Student: The target is a bacterial tRNA (uracil-5-)-methyltransferase family protein, possibly one domain of it: MSADDIRALGAFDKFLIDPPREGALAVSKALADIAQSGEGPLPRRIVYVSCNPSTLARDAGLLVHEAGYRLKGAGVVNMFPHTSHVESIALFERD

The starting antibody Fv is: VH: QVQLVQSGPEVKKPGTSMKISCKASGFNFNFIQIQWVRQARGQRLEWIGWIYAASGNPNYAQKFQERVTITRDMSTSTAYMELSSLRSEDTAVYYCAAYDLQRAAPLYWGQGTLVTVSS VL: DIQMTQSPSSLSASVGDRVTITCRASQSISSLLNWYQQKPGRAPKLLIYAASKLQSGVPSRFSGSGSGTDFTLTISSLQPEDFATYYCQQLFDDEITFGQGTKLEIK

Tutor: All structures and binding effects here come from computation, not measurement.

Student: The first trial changes H:Ser55 to Tyr and L:Leu32 to Gln, with H: and L: marking the heavy and light chains, target residues unprefixed, and each chain numbered sequentially. Is this variant predicted to be a weaker or stronger partner?

Tutor: Far weaker, by prediction. In the starting design, our baseline, H:Ser55 rests against Ser88 and L:Leu32 against the helical Arg58, Gly61 and Leu62. The variant cannot be placed reliably on the target. Polar glutamine may suit that surface poorly, but either change could be responsible.

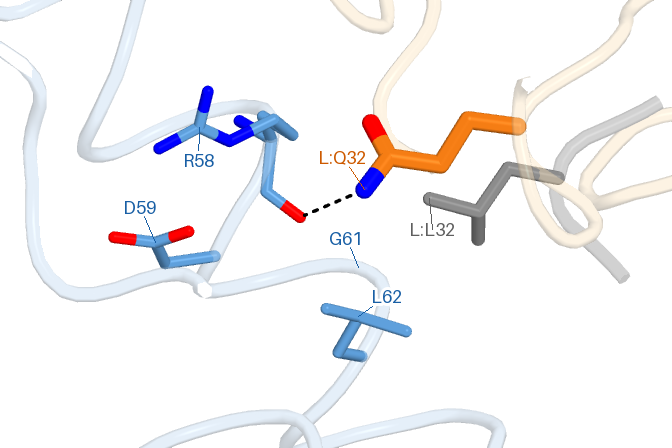
L:Leu32 (old, gray) to Gln (new, orange), beside target Arg58, Gly61 and Leu62 (blue). Dashes in these pictures mark polar contacts in a single prediction; only those that persist from model to model count as bonds in the text.

Student: Do H:Tyr99 to Asp and L:Leu32 to Phe make the modelled binder stickier?

Tutor: No, it is predicted to be much less sticky. Originally H:Tyr99 touches Ala57 and hydrogen-bonds to its backbone, on the helix that L:Leu32 also meets. No dependable complex emerges, so the new charge and the bulkier ring both remain suspects.

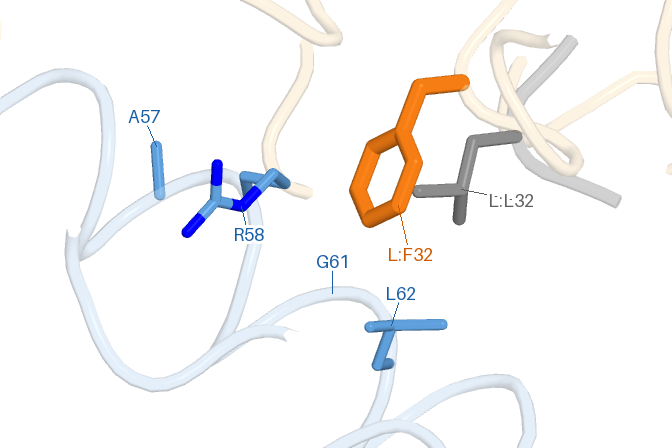
L:Leu32 to Phe, with target Ala57, Arg58, Gly61 and Leu62.

Student: Predict which way L:Phe92 to Ser shifts affinity.

Tutor: Downward; predicted affinity drops sharply. The phenylalanine lies against Leu25 and Arg58, while its backbone bonds to Arg21. With serine, the binding arrangement is uncertain, probably because a small polar group cannot replace the ring's packing.

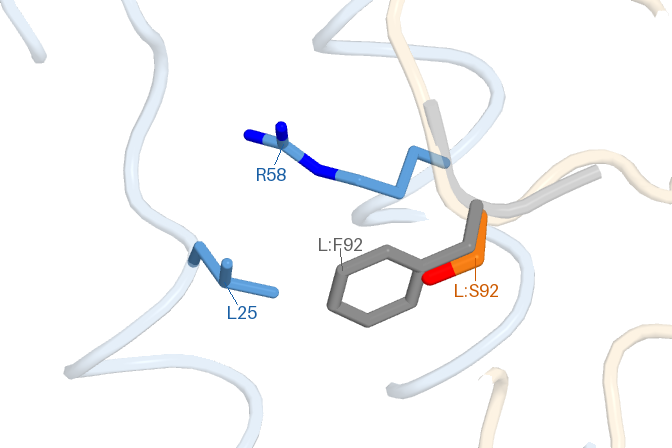
L:Phe92 to Ser, with target Leu25 and Arg58.

Student: Do H:Pro58 to Val and H:Leu101 to Ile undermine what the baseline does well?

Tutor: Yes, severely, the prediction says. H:Pro58 only grazes Pro53, whereas H:Leu101 packs against Leu56. The variant has no trustworthy placement, so contacts cannot tell us whether losing proline or moving the side-chain branch hurts.

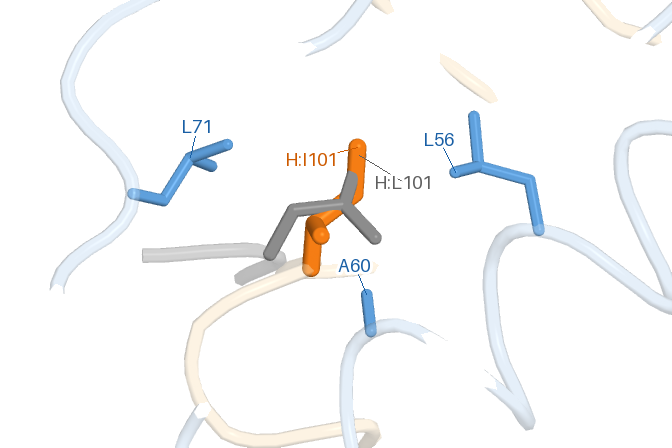
H:Leu101 to Ile, with target Leu56, Ala60 and Leu71.

Student: Is H:Ser55 to Val expected to give a weaker or stronger partner?

Tutor: Much weaker, it appears from the model. Valine keeps the Ser88 contact and adds Val76, but H:Phe31 loses Leu71. Extra bulk here may shift the neighbouring loop, so a local gain can cost packing elsewhere.

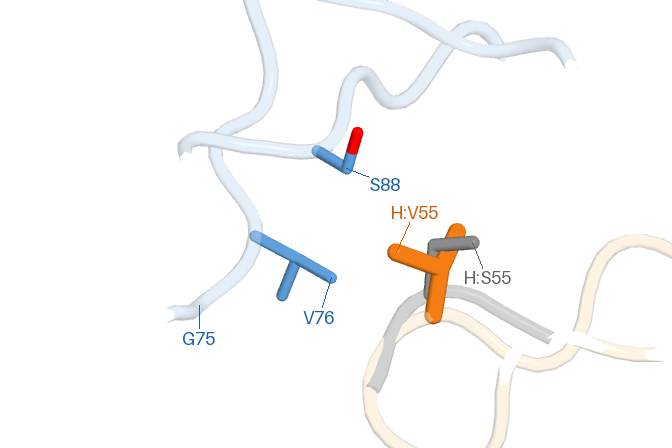
H:Ser55 to Val, with target Gly75, Val76 and Ser88.

Student: Is H:Tyr99 to Phe predicted to make it stickier?

Tutor: No, about equally sticky in the model, so tyrosine stays. Removing the hydroxyl removes the bond to the Ala57 backbone, but the ring still meets Ala57, and H:Ala104 picks up Ala60. That hydrogen bond seems dispensable.

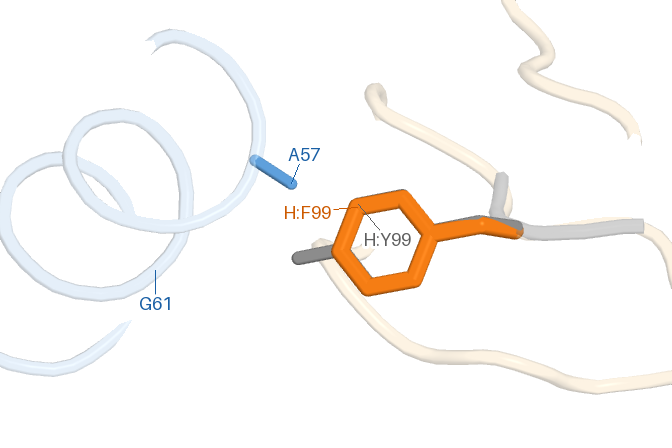
H:Tyr99 to Phe, with target Ala57 and Gly61.

Student: Where do H:Leu101 to Thr and H:Arg103 to Ser send predicted affinity?

Tutor: Steeply downward, as computed. In the baseline, H:Leu101 meets Leu56 and the H:Arg103 backbone bonds to His65; the variant finds no convincing fit. Serine could in principle keep a backbone bond, so I suspect the loss of hydrophobic leucine, though the pair cannot establish that.

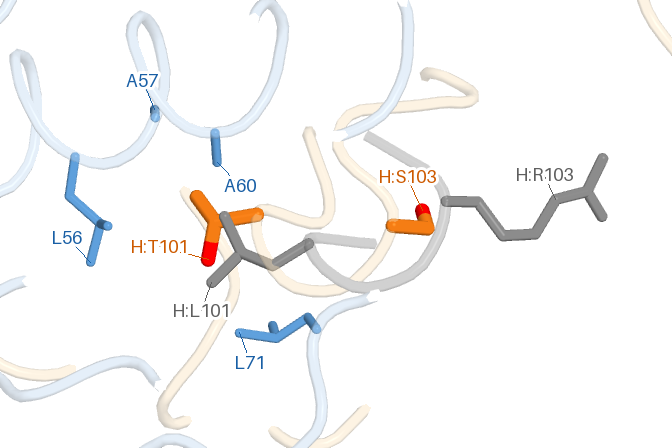
H:Leu101 to Thr and H:Arg103 to Ser, with target Leu56, Ala60 and Leu71.

Student: Does H:Ala104 to Leu undermine the baseline?

Tutor: Yes, predicted binding suffers greatly. Alanine fits against Val64 and His65 and bonds to His65 through its backbone. Leucine leaves the complex poorly defined, suggesting that a larger side chain prevents this close approach to the helix.

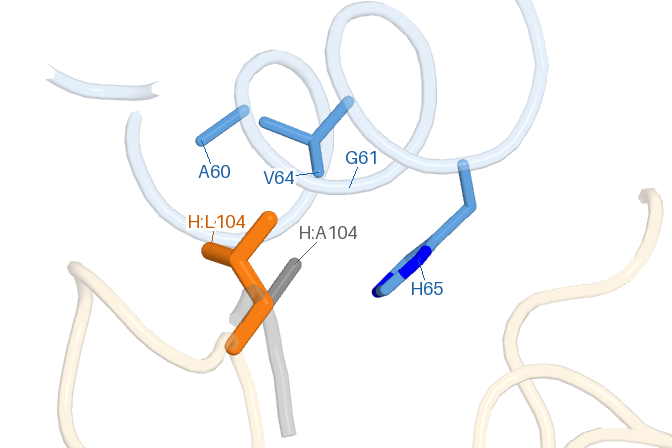
H:Ala104 to Leu, with target Ala60, Gly61, Val64 and His65.

Student: Does H:Gln33 to Leu give a weaker or stronger partner in the model?

Tutor: Stronger, by prediction, and it becomes the baseline. Glutamine touches Pro53 and bonds to its backbone; leucine keeps only the packing. Bonds from H:Tyr52 to the Ile89 backbone and H:Gln102 to the Leu71 backbone also disappear. The contacts alone don't explain the gain, but leucine may be easier to bury beside proline's nonpolar ring.

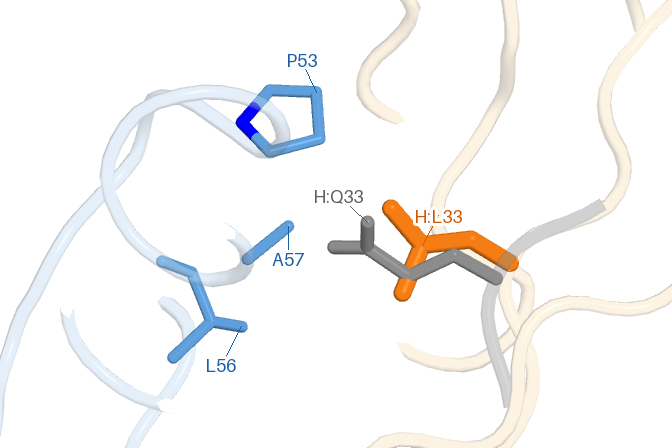
H:Gln33 to Leu, with target Pro53, Leu56 and Ala57.

Student: Should we expect H:Leu101 to Ala and L:Asp93 to Asn to make that baseline stickier?

Tutor: No, expect it to be far less sticky. Alanine gives up Leu56 and merely brushes Ala60 and Leu71. L:Asp93 skims Ser54, and asparagine skims both Ser54 and Arg21. Elsewhere, H:Asn57 gains Cys51, H:Ala104 gains Ala60, and H:Gln102 regains its Leu71 bond. Lost leucine packing plausibly outweighs all this, although that change is not isolated.

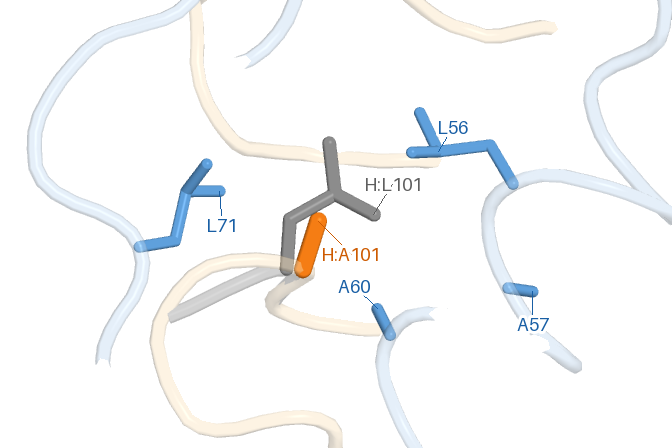
H:Leu101 to Ala, with target Leu56, Ala60 and Leu71.

Student: Predict the affinity shift for H:Ala104 to Tyr with L:Leu91 to Gln.

Tutor: Downward; a large drop is predicted. Tyrosine contacts Val64 and His65 but lacks alanine's backbone bond to His65. L:Lys53 also loses its His65 bond, and L:Asp94 its packing against Arg21. Either residue at L:91 scarcely reaches Arg58, so crowding near His65 is my likelier, unproven explanation.

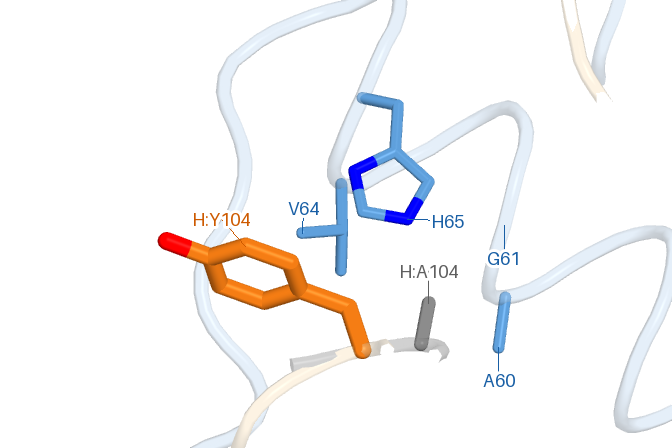
H:Ala104 to Tyr, with target Ala60, Gly61, Val64 and His65.

Student: Do H:Ala54 to Leu and H:Gln102 to Arg undermine what already works?

Tutor: No, they are predicted to build on it, and both join the baseline. H:Ala54 hardly reaches Val76, while leucine lies along the strand at Ala74, Gly75 and Val76. Arginine meets Leu71 as glutamine does. Covering that nonpolar strand plausibly helps, but the credit belongs to the pair.

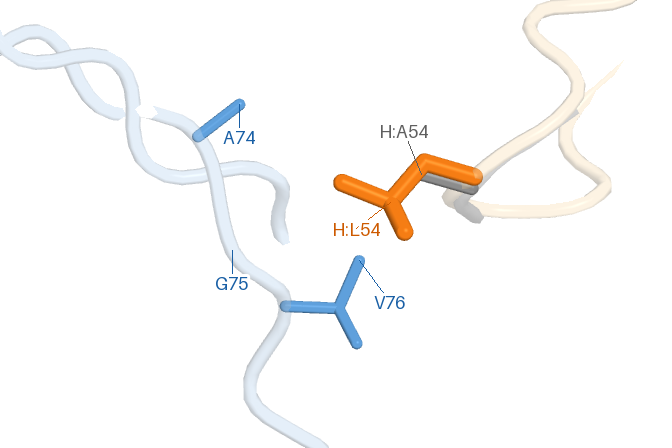
H:Ala54 to Leu, with target Ala74, Gly75 and Val76.

Student: With H:Arg103 to Thr and L:Asp94 to Glu, is the computed partner weaker or stronger?

Tutor: Apparently neither, in the model, so the baseline stands. Threonine preserves the backbone bond to His65, which evidently needs no arginine. Glutamate retains aspartate's packing against Arg21 and Ser54 and its backbone bond to Ser54, while trading the Arg21 salt bridge for a possibly compensating hydrogen bond to Asn52.

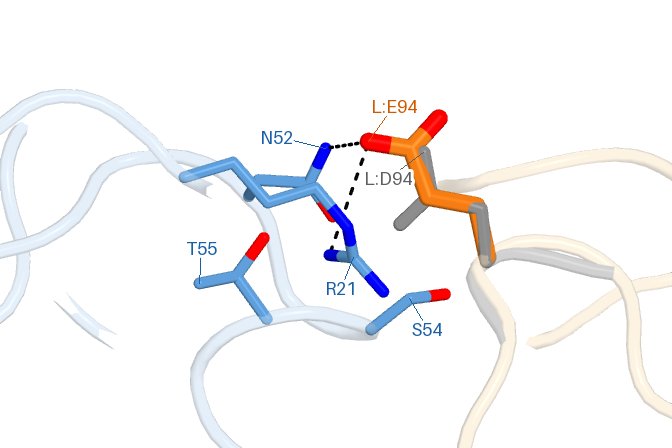
L:Asp94 to Glu, with target Arg21, Asn52 and Ser54.

Student: Does H:Tyr52 to His make the modelled binder stickier?

Tutor: No, predicted stickiness is about equal, and tyrosine stays. The smaller ring keeps Leu56 but loses Ser88. H:Asn57 gains Cys51, while packing of H:Tyr99 against Ala57 and L:Asp94 against Ser54 lapses. Reaching Leu56 may be enough here.

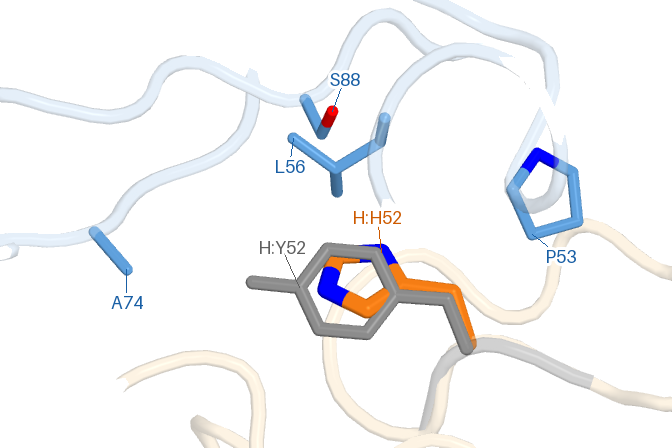
H:Tyr52 to His, with target Pro53, Leu56, Ala74 and Ser88.

Student: Which way should L:Ser31 to Thr and L:Leu91 to Pro move predicted affinity?

Tutor: Neither way; computed affinity is about unchanged, and neither is kept. Threonine retains serine's hydrogen bonds to Glu66 and adds packing there. Proline, like leucine, only brushes Arg58, and H:Tyr99 loses its Ala57 packing. The preserved hydroxyl may explain the tolerance at L:31.

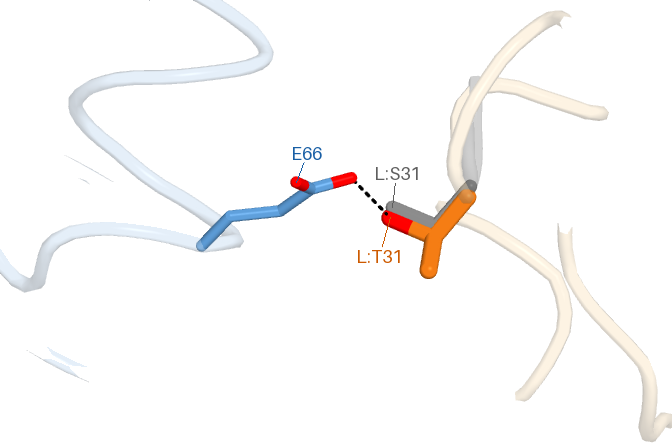
L:Ser31 to Thr, with target Glu66.

Student: Does pairing L:Ser31 to Thr with L:Asp94 to Glu undermine the baseline?

Tutor: No, it keeps pace in the prediction without replacing it. Threonine again adds packing to the Glu66 bonds, and glutamate reproduces aspartate's contacts, this time including the Arg21 salt bridge. Both preserve the original chemistry.

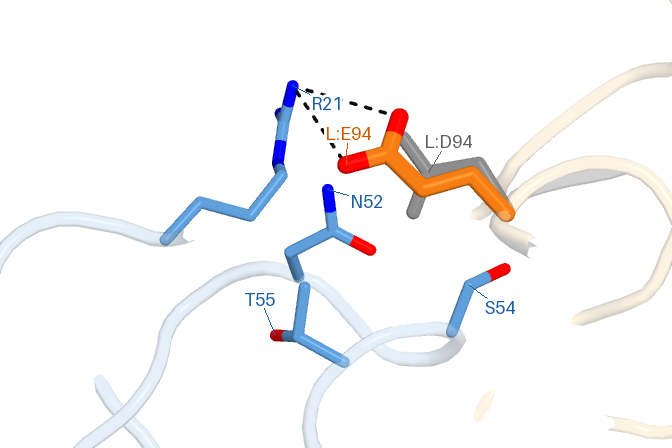
L:Asp94 to Glu, beside target Arg21, Asn52, Ser54 and Thr55.

Student: Are L:Asp94 to Glu and L:Ile96 to Val predicted to make a weaker or stronger partner?

Tutor: Neither, the model suggests, so the baseline holds. Glutamate leaves Arg21, keeps its Ser54 contacts, bonds to Asn52 and touches Thr55. Neither residue at L:96 contacts the target consistently. The salt bridge again looks replaceable.

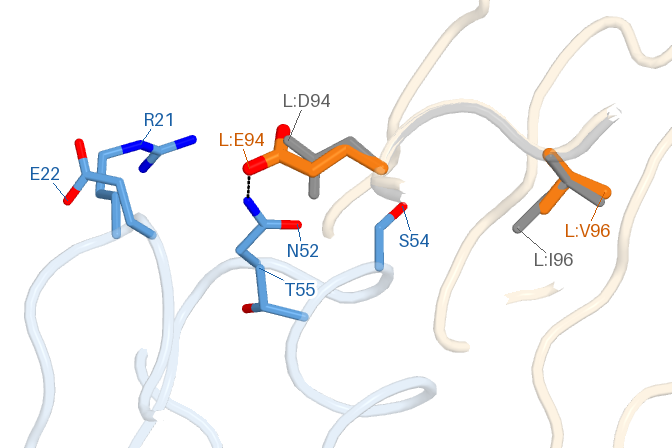
L:Asp94 to Glu and L:Ile96 to Val, with target Arg21, Asn52, Ser54 and Thr55.

Student: Which design comes out best overall?

Tutor: The one carrying H:Gln33 to Leu, H:Ala54 to Leu and H:Gln102 to Arg. It is predicted to be far better than the start, with a confidently modelled interface: VH: QVQLVQSGPEVKKPGTSMKISCKASGFNFNFILIQWVRQARGQRLEWIGWIYALSGNPNYAQKFQERVTITRDMSTSTAYMELSSLRSEDTAVYYCAAYDLRRAAPLYWGQGTLVTVSS VL: DIQMTQSPSSLSASVGDRVTITCRASQSISSLLNWYQQKPGRAPKLLIYAASKLQSGVPSRFSGSGSGTDFTLTISSLQPEDFATYYCQQLFDDEITFGQGTKLEIK

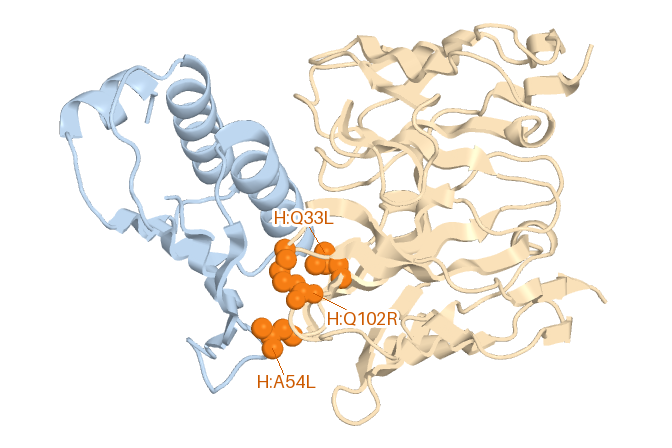
The final complex, with the target pale blue, the binder pale orange and side chains that differ from the start as orange spheres.

Student: What does this target want from a binder?

Tutor: The predictions favor well-fitted nonpolar packing: leucine at H:33 against Pro53, phenylalanine at L:92 against Leu25, Lys29 and Arg58, and leucine at H:54 along Ala74 to Val76, accompanied by arginine at H:102. They also favor keeping the leucines at H:101, against Leu56, and L:32, against the helix, though that evidence comes from paired changes. H:Phe31 and H:Trp50 supply further aromatic packing but are untested.

There is latitude where chemistry is similar: Tyr or Phe at H:99, Tyr or His at H:52, Ser or Thr at L:31, and Asp or Glu at L:94. H:103 works through its backbone and accepts Arg or Thr.

The predictions favor small residues at H:55, beside Ser88, and H:104, whose backbone bonds to His65. Avoid adding bulk at those positions, and avoid trimming the large nonpolar side chains at L:92 and, probably, H:101.